Shaping a minibinder against ferredoxin

A lone arginine stands out at this site on bacterial ferredoxin, the only positive side chain among acidic residues, cysteines and hydrophobic loop residues. Every structure and binding effect described here is computed, and nothing has been measured.

The target sequence: MLVTFKKSGRSVDWTQSSYSLLEFAEEQGLSPAFSCRAGICSTCKTRLISGEVDYFEEPLDEPEAGEALLCCSKPLTDVVLDL

The starting binder: SLRINRFLRRFDRIARGQDPRLRREIRRDQREFFEMLESPEGPRSFEEIVRHVENIMRKLRELFRNDPEARHRAKQLFSRESIFLIRRWRARNQ

Predicted structure:
């Protein structure tokens, strides 16, 4: 699965060892917004331009369509994030 | 409460063998946070909840810095319990 960071112009293969899309983005040298890292706030909310994510931890409040909470999600398909 | 004590037993199992001082500190922080959520007064604001979560999550990452599998389990356990209690608090305060 391919994760594309549109603002950075980078595409990287998803690794199964990453805990979440937040950690994955940090491993690529990006600094996405976050606060709680626990699915309780919504500070890590990011525009999901294309693709689908799996919330392996159910968040307190689910985001709108076209958005993803990075700290508690993994890609289900190739994804394009507005990062 | 029985729920909080059950959570803490599970946390103790995951944290077995880790730094005992930091483990005790996190255990105390988790108990205090959950007791606040269960109390009649509850938290003063959602911001107070988030601050407690941030502090505990930071300490969990430090405690399990060399064991990412245990770190993920401890995070999931804490997040699930927190969300359950927050939802109950919201329902109680409508």
């Amino acid at each position: 699965m391919l994760v594309t960071f549109k603002k950075s112009g980078r595409s990287v293969d998803w690794t199964q060892s990453s805990y979440s899309l937040l950690e994955f983005a940090e491993e690529q040298g990006l600094s996405p917004a976050f606060s709680c890292r626990a699915g309780i706030c919504s500070t890590c909310k990011t525009r999901l331009i294309s693709g689908e994510v799996d919330y392996f931890e159910e968040p307190l409040d689910e985001p709108e369509a076209g958005e993803a909470l990075l700290c508690c999600s993994k890609p289900l398909t190739d994804v394009v994030l507005d990062l | 409460s029985l729920r909080i004590n059950r959570f803490l037993r599970r946390f103790d199992r995951i944290a077995r063998g880790q730094d005992p001082r930091l483990r005790r500190e996190i255990r105390r922080d988790q108990r205090e946070f959950f007791e606040m959520l269960e109390s009649p007064e509850g938290p003063r604001s959602f911001e107070e909840i988030v601050r407690h979560v941030e502090n505990i999550m930071r300490k969990l990452r430090e405690l399990f810095r060399n064991d990412p599998e245990a770190r993920h389990r401890a995070k999931q356990l804490f997040s699930r319990e927190s969300i359950f209690l927050i939802r109950r608090w919201r329902a109680r305060n409508q």

The binder meets the site, including that arginine, target R37, with its third and fourth helices. Each step applies mutations to the incumbent, the best design so far, and is judged against it.

In helix 3, binder E54 hydrogen-bonds to target S35, and M57 lies against target R37 and A38. In helix 4, K75 and R87 pair with target E57 and E58. Is E54->L/M57->A/K75->E/R87->Q deleterious to binding?

Result: Yes, strongly so in the prediction. No reliable pose emerges, perhaps because salt bridges, a hydrogen bond and packing are all given up together.

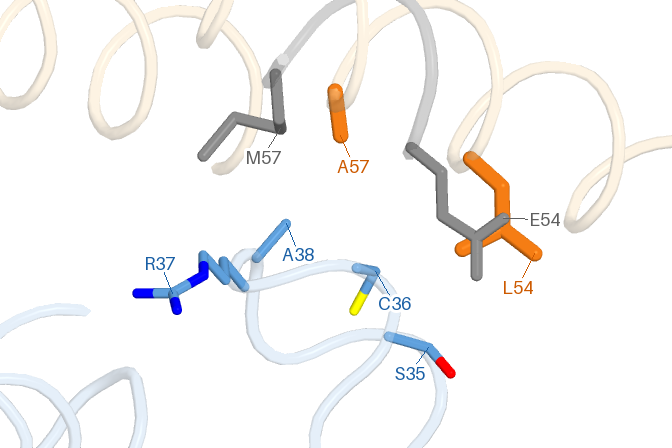
E54->L and M57->A beside target S35 to A38, with old side chains gray, new ones orange and target residues blue. Throughout, dashed lines are the polar contacts of just the one model drawn; some don't hold up in repeat predictions, and the text doesn't count them.

Binder R61 sits against the like-charged target R37, R73 has no steady contact, and K75 binds target E57 and the R37 backbone. Is R61->F/R73->E/K75->R expected to enhance or reduce affinity?

Result: Expected to enhance it, and this becomes the incumbent. F61 packs against target E23 and R37, while R75 reaches target F56 and the C71 backbone. Binder R71 gains a salt bridge to target E23. Replacing repulsion with an aromatic face plausibly helps, though no mutation is tested alone.

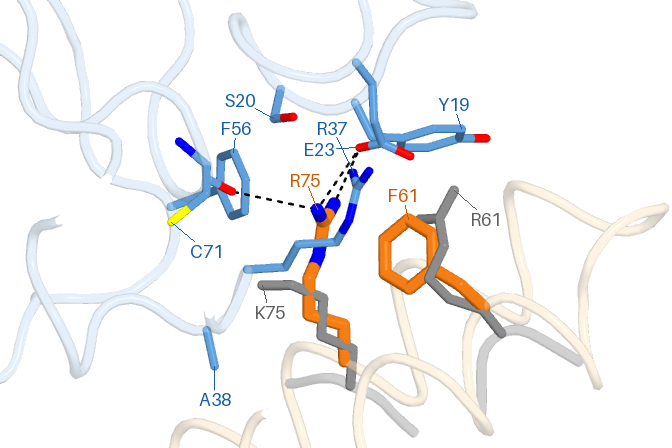
K75->R and R61->F near target E23, R37, F56 and C71.

Along helix 4, binder R71 pairs with target E23, S79 touches A38 and E57, I83 covers I40, P59 and L60, and R87 bonds to the P59 and L60 backbone. Is R71->H/S79->R/I83->R/R87->F predicted to be the better binder?

Result: No, predicted far worse, with no trustworthy pose. Long, charged arginines may fit poorly where a small serine and a hydrophobic isoleucine sat.

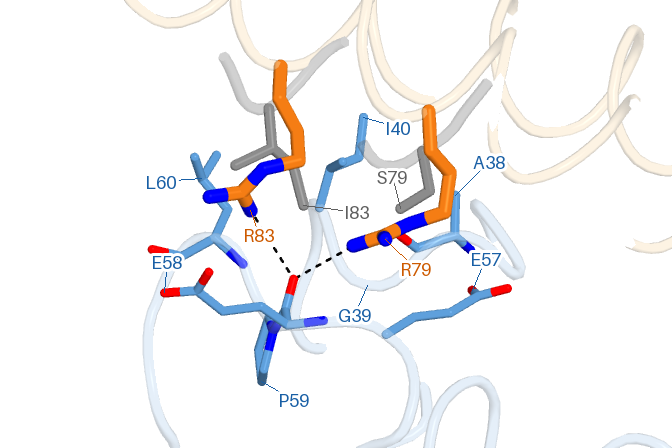
I83->R and S79->R near target A38, I40 and E57 to L60.

Binder R71, I83 and R87 keep those partners, and R90 lies on target L60 while pairing with D61. Does R71->M/I83->H/R87->W/R90->M compromise binding?

Result: Yes, predicted binding is badly compromised, and the pose is uncertain. Removing these arginines probably forfeits attraction to an acidic surface.

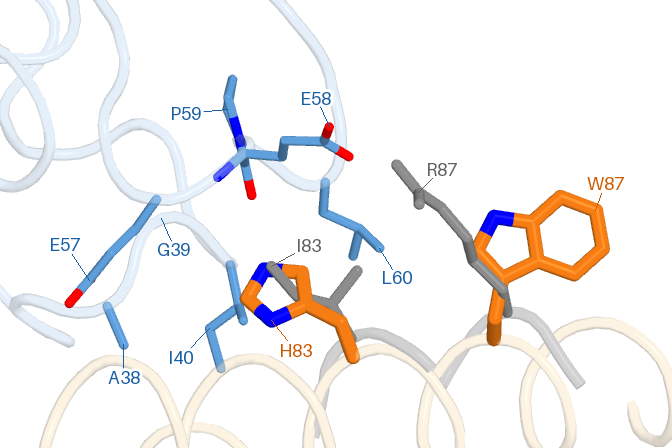
I83->H and R87->W near target I40, E58, P59 and L60.

Binder V50, in helix 3, touches target C41, while R16, E32 and E38 have no lasting contact. Is R16->E/E32->R/E38->A/V50->M deleterious to binding?

Result: No, it is predicted to be advantageous, and all its mutations carry forward. M50 reaches target C36 as well as C41. A longer, flexible hydrophobic chain may suit these cysteines, although the other mutations could contribute.

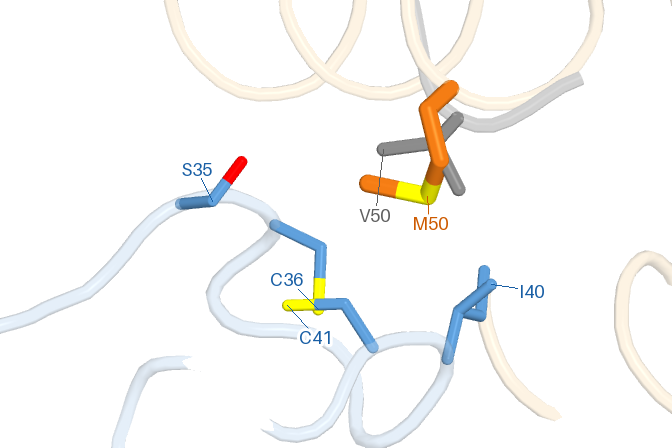
V50->M beside target C36 and C41.

Binder N5 and R9 in helix 1, R24 in helix 2 and P40 in a loop make no steady contact with the target. Is N5->D/R9->E/R24->E/P40->E expected to enhance or reduce affinity?

Result: Expected to enhance it, giving a new incumbent. The new residues also stay clear of the target, and binder H72 and R75 lose their packing on target Y19 and F56 respectively. The contacts do not explain this gain.

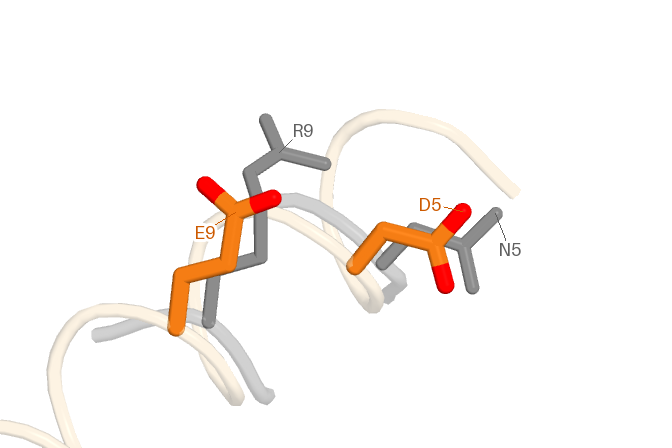
N5->D and R9->E, with no target residue close enough to draw.

Binder V53 packs against target C36 and I40, H72 meets S18 and F56, S82 grazes I40, and I83 covers I40, P59 and L60. Is V53->L/H72->Y/S82->K/I83->R predicted to be the better binder?

Result: No, predicted much worse. L53 trades target C36 for A38, Y72 adds target K74, and K82 makes only glancing contacts. R83 leaves the hydrophobic patch for target E58, a likely cost.

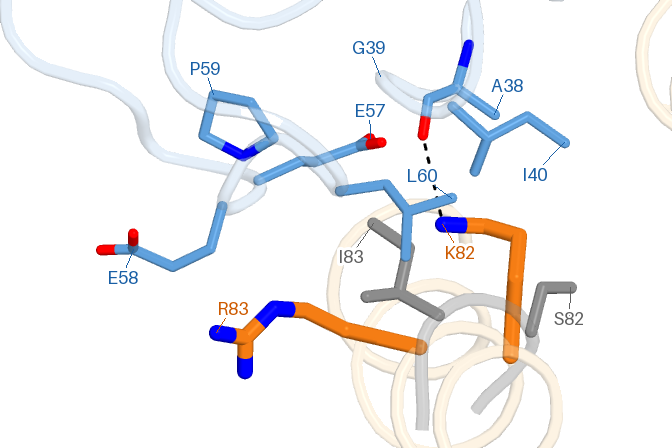
I83->R and S82->K near target A38, I40 and E57 to L60.

Binder V53 rests on target C36 and I40, E54 bonds to S35, and E69 brushes S18. Does V53->N/E54->D/E69->Q compromise binding?

Result: Yes, severely, by prediction. D54 keeps its bond, N53 bonds to the target C36 backbone, and Q69 bonds to target S18. Yet binder F46 loses target I40 and M57 loses C36, suggesting that added hydrogen bonds do not repay disturbed packing.

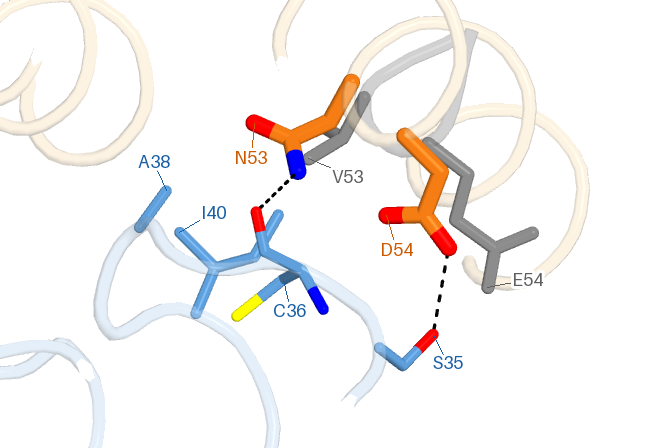
V53->N and E54->D beside target S35, C36, A38 and I40.

In helix 4, binder P68 rests on target Y19, E69 brushes S18, R71 pairs with E23, and R87 binds E58 and the P59 backbone. Is P68->T/E69->S/R71->L/R87->Y deleterious to binding?

Result: Yes, the predicted loss is large. None of the new residues holds a steady contact, and the missing salt bridges are a probable cause.

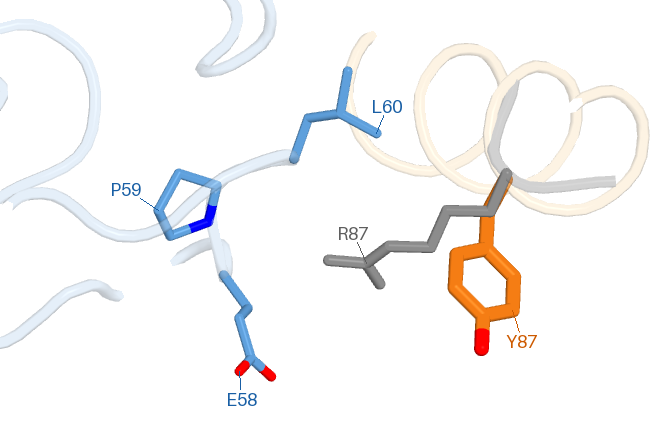
R87->Y near target E58, P59 and L60.

Binder E54 bonds to target S35, M57 spans C36 to A38, E69 skims S18, and I83 sits on I40, P59 and L60. Is E54->K/M57->I/E69->M/I83->F expected to enhance or reduce affinity?

Result: Expected to reduce it sharply, with no dependable pose. Lysine may be repelled by nearby target R37, and the reshaped hydrophobic side chains may fit poorly.

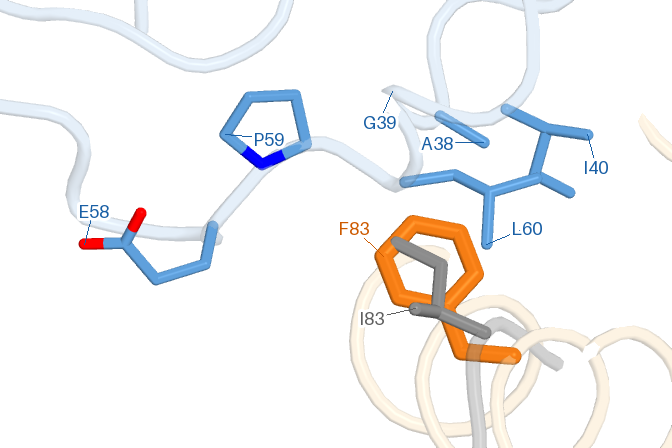
I83->F near target I40, P59 and L60.

Binder F61 lies against target E23 and R37, while R71, R75 and R90 pair with target E23, E57 and D61 respectively. Is F61->R/R71->Q/R75->Q/R90->Y predicted to be the better binder?

Result: No, predicted far worse. Both glutamines lose contact, Y90 keeps only target L60, and R61 again crowds target R37. Poorer charge matching probably outweighs a new bridge from binder R80 to target E57.

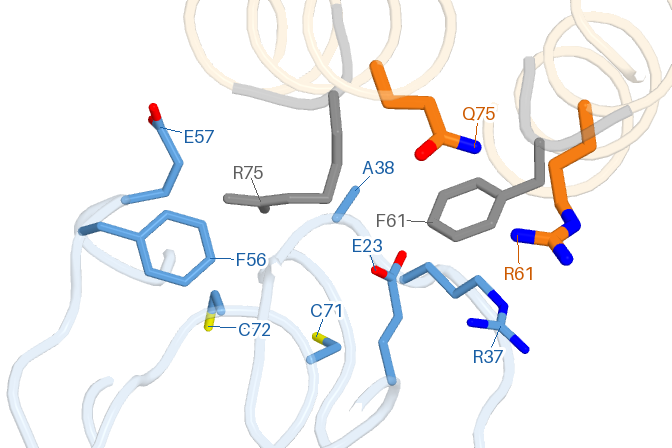
R75->Q and F61->R near target E23, R37, F56 and E57.

Binder M50 touches target C36 and C41, V53 touches C36 and I40, P68 meets Y19, and R90 holds L60 and D61. Does M50->F/V53->P/P68->F/R90->M compromise binding?

Result: Yes, predicted binding plainly weakens, though less drastically. F50 and P53 both miss target C36, while F68 and M90 merely graze target Y19 and L60. Proline may distort helix 3, which would fit binder F46 losing its contacts.

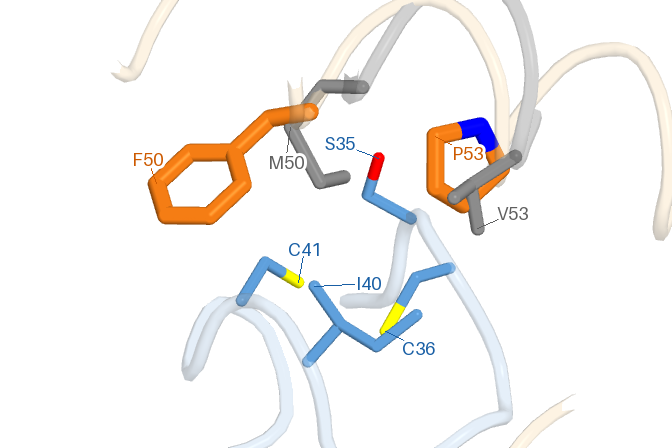
M50->F and V53->P beside target C36, I40 and C41.

Binder E54 bonds to target S35, F61 covers E23 and R37, and R87 binds E58 and the P59 backbone. Is E54->L/F61->V/R87->H deleterious to binding?

Result: Yes, it is computed to be highly deleterious. L54 and H87 only pack, against target C36 and L60 respectively, and V61 loses touch. These shorter side chains seem unable to replace the original polar bonds and broad ring.

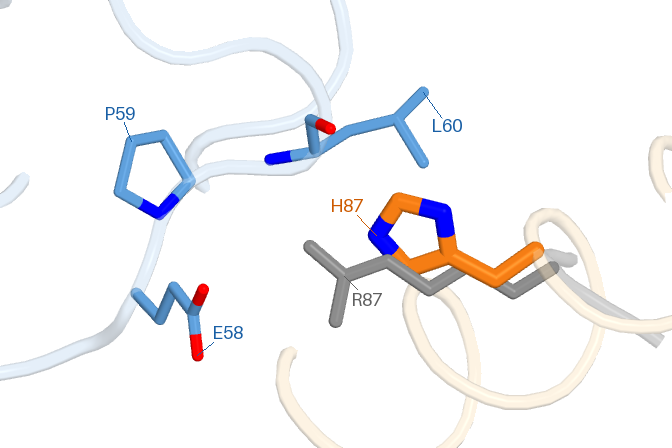
R87->H near target E58, P59 and L60.

Binder F46 covers target I40 and L60, E54 bonds to S35, F61 meets E23 and R37, and R80 touches E57 and bonds to the F56 backbone. Is F46->W/E54->M/F61->L/R80->E expected to enhance or reduce affinity?

Result: Expected to reduce it greatly. W46 keeps the same partners, but M54 only packs on target S35 and L61 hardly reaches target R37. E80 sits beside target E57, where repulsion is likely.

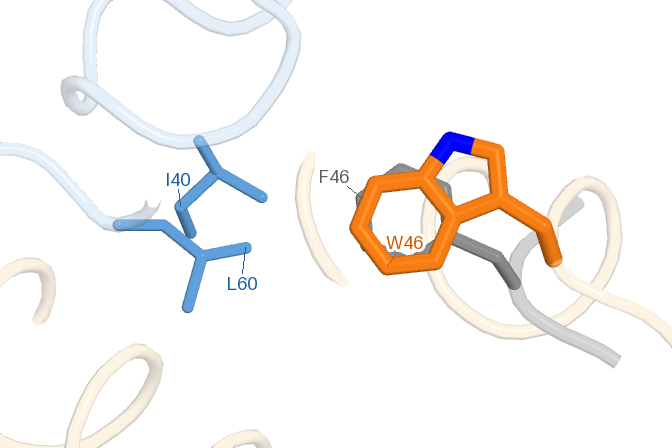
F46->W beside target I40 and L60.

Binder F61 rests on target E23 and R37, P68 on Y19, R75 pairs with E57, and Q76 bonds to the F56 backbone. Is F61->L/P68->E/R75->S/Q76->R predicted to be the better binder?

Result: No, predicted much worse. L61 keeps only target R37, S75 loses contact, and R76 touches target E57 without bridging to it. E68 approaches target E23, probably adding repulsion.

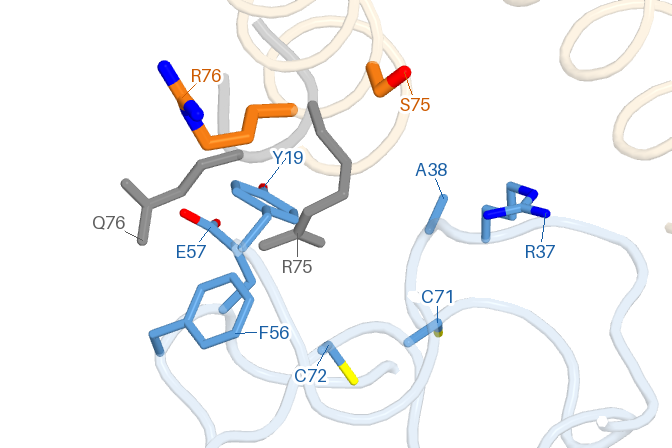
R75->S and Q76->R near target R37, F56 and E57.

Binder R10 has no steady contact, F61 meets target E23 and R37, H72 meets S18 and F56, and S79 bonds to E57 and the A38 backbone. Does R10->E/F61->R/H72->E/S79->I compromise binding?

Result: Yes, heavily in the model, which settles on no credible pose. Arginine returning near target R37 and the loss of serine's hydroxyl are plausible causes.

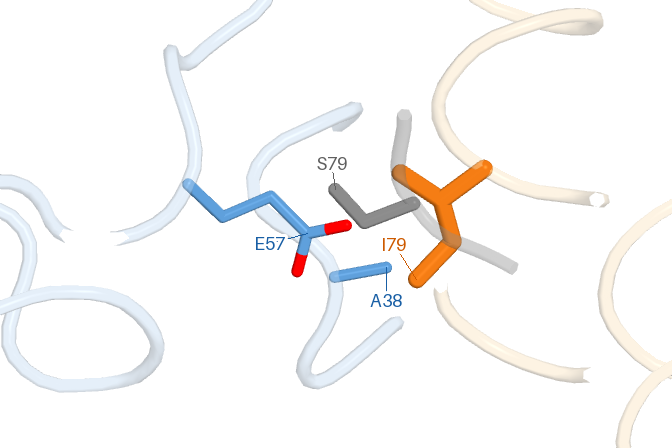
S79->I near target A38 and E57.

Binder R21 has no lasting contact, F61 covers target E23 and R37, P68 touches Y19, and S79 bonds to E57 and the A38 backbone. Is R21->E/F61->M/P68->R/S79->A deleterious to binding?

Result: Yes, the predicted drop is large. R68 gains target E27 and the S17 backbone, but binder R71 loses its bridge to target E23. M61 keeps only target R37, and A79 cannot make serine's hydrogen bonds. These losses apparently outweigh the gains.

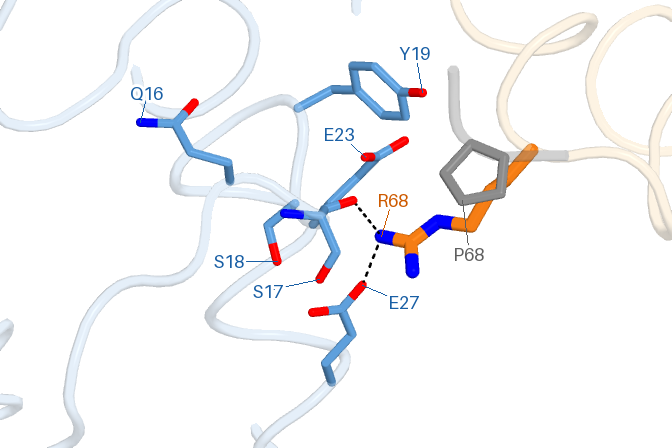
P68->R near target S17, Y19, E23 and E27.

The best design is the incumbent from step 6, carrying the mutations of steps 2, 5 and 6. It is predicted to bind far better than the start, with a confidently modelled interface.

Its sequence: SLRIDRFLERFDRIAEGQDPRLREEIRRDQRRFFEMLASEEGPRSFEEIMRHVENIMRKLFELFRNDPEARHEARQLFSRESIFLIRRWRARNQ

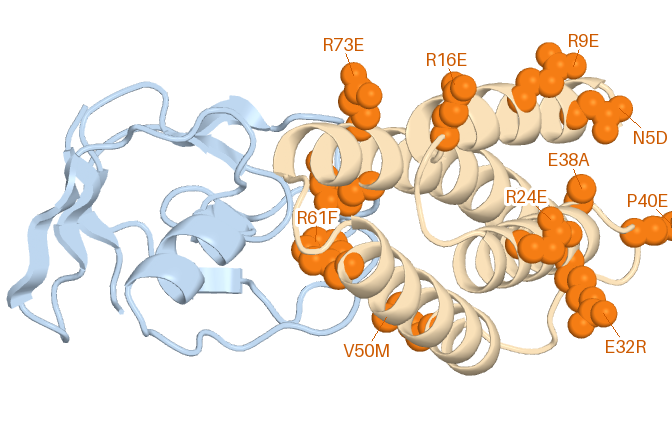
The final complex, with the target pale blue, the binder pale orange and side chains that differ from the start as orange spheres.

What does this target want? Since mutations came in groups, preferences at single positions are inferences. The predictions favor a hydrophobic center, with binder F46, I83 and I86 over target I40 and L60, and binder M50, V53 and M57 along the target's cysteine loop. They favor phenylalanine at binder 61 against target R37, glutamate at 54 for target S35, and a small hydrogen-bonding serine at 79 beside target A38. Around that center, they favor binder arginines at 71, 75, 87 and 90, facing target E23, E57, E58 and D61.

The predictions disfavor positive charge at binder 61 or 83, acids at 68, 75 or 80, proline within helix 3, and trading those arginines for neutral side chains.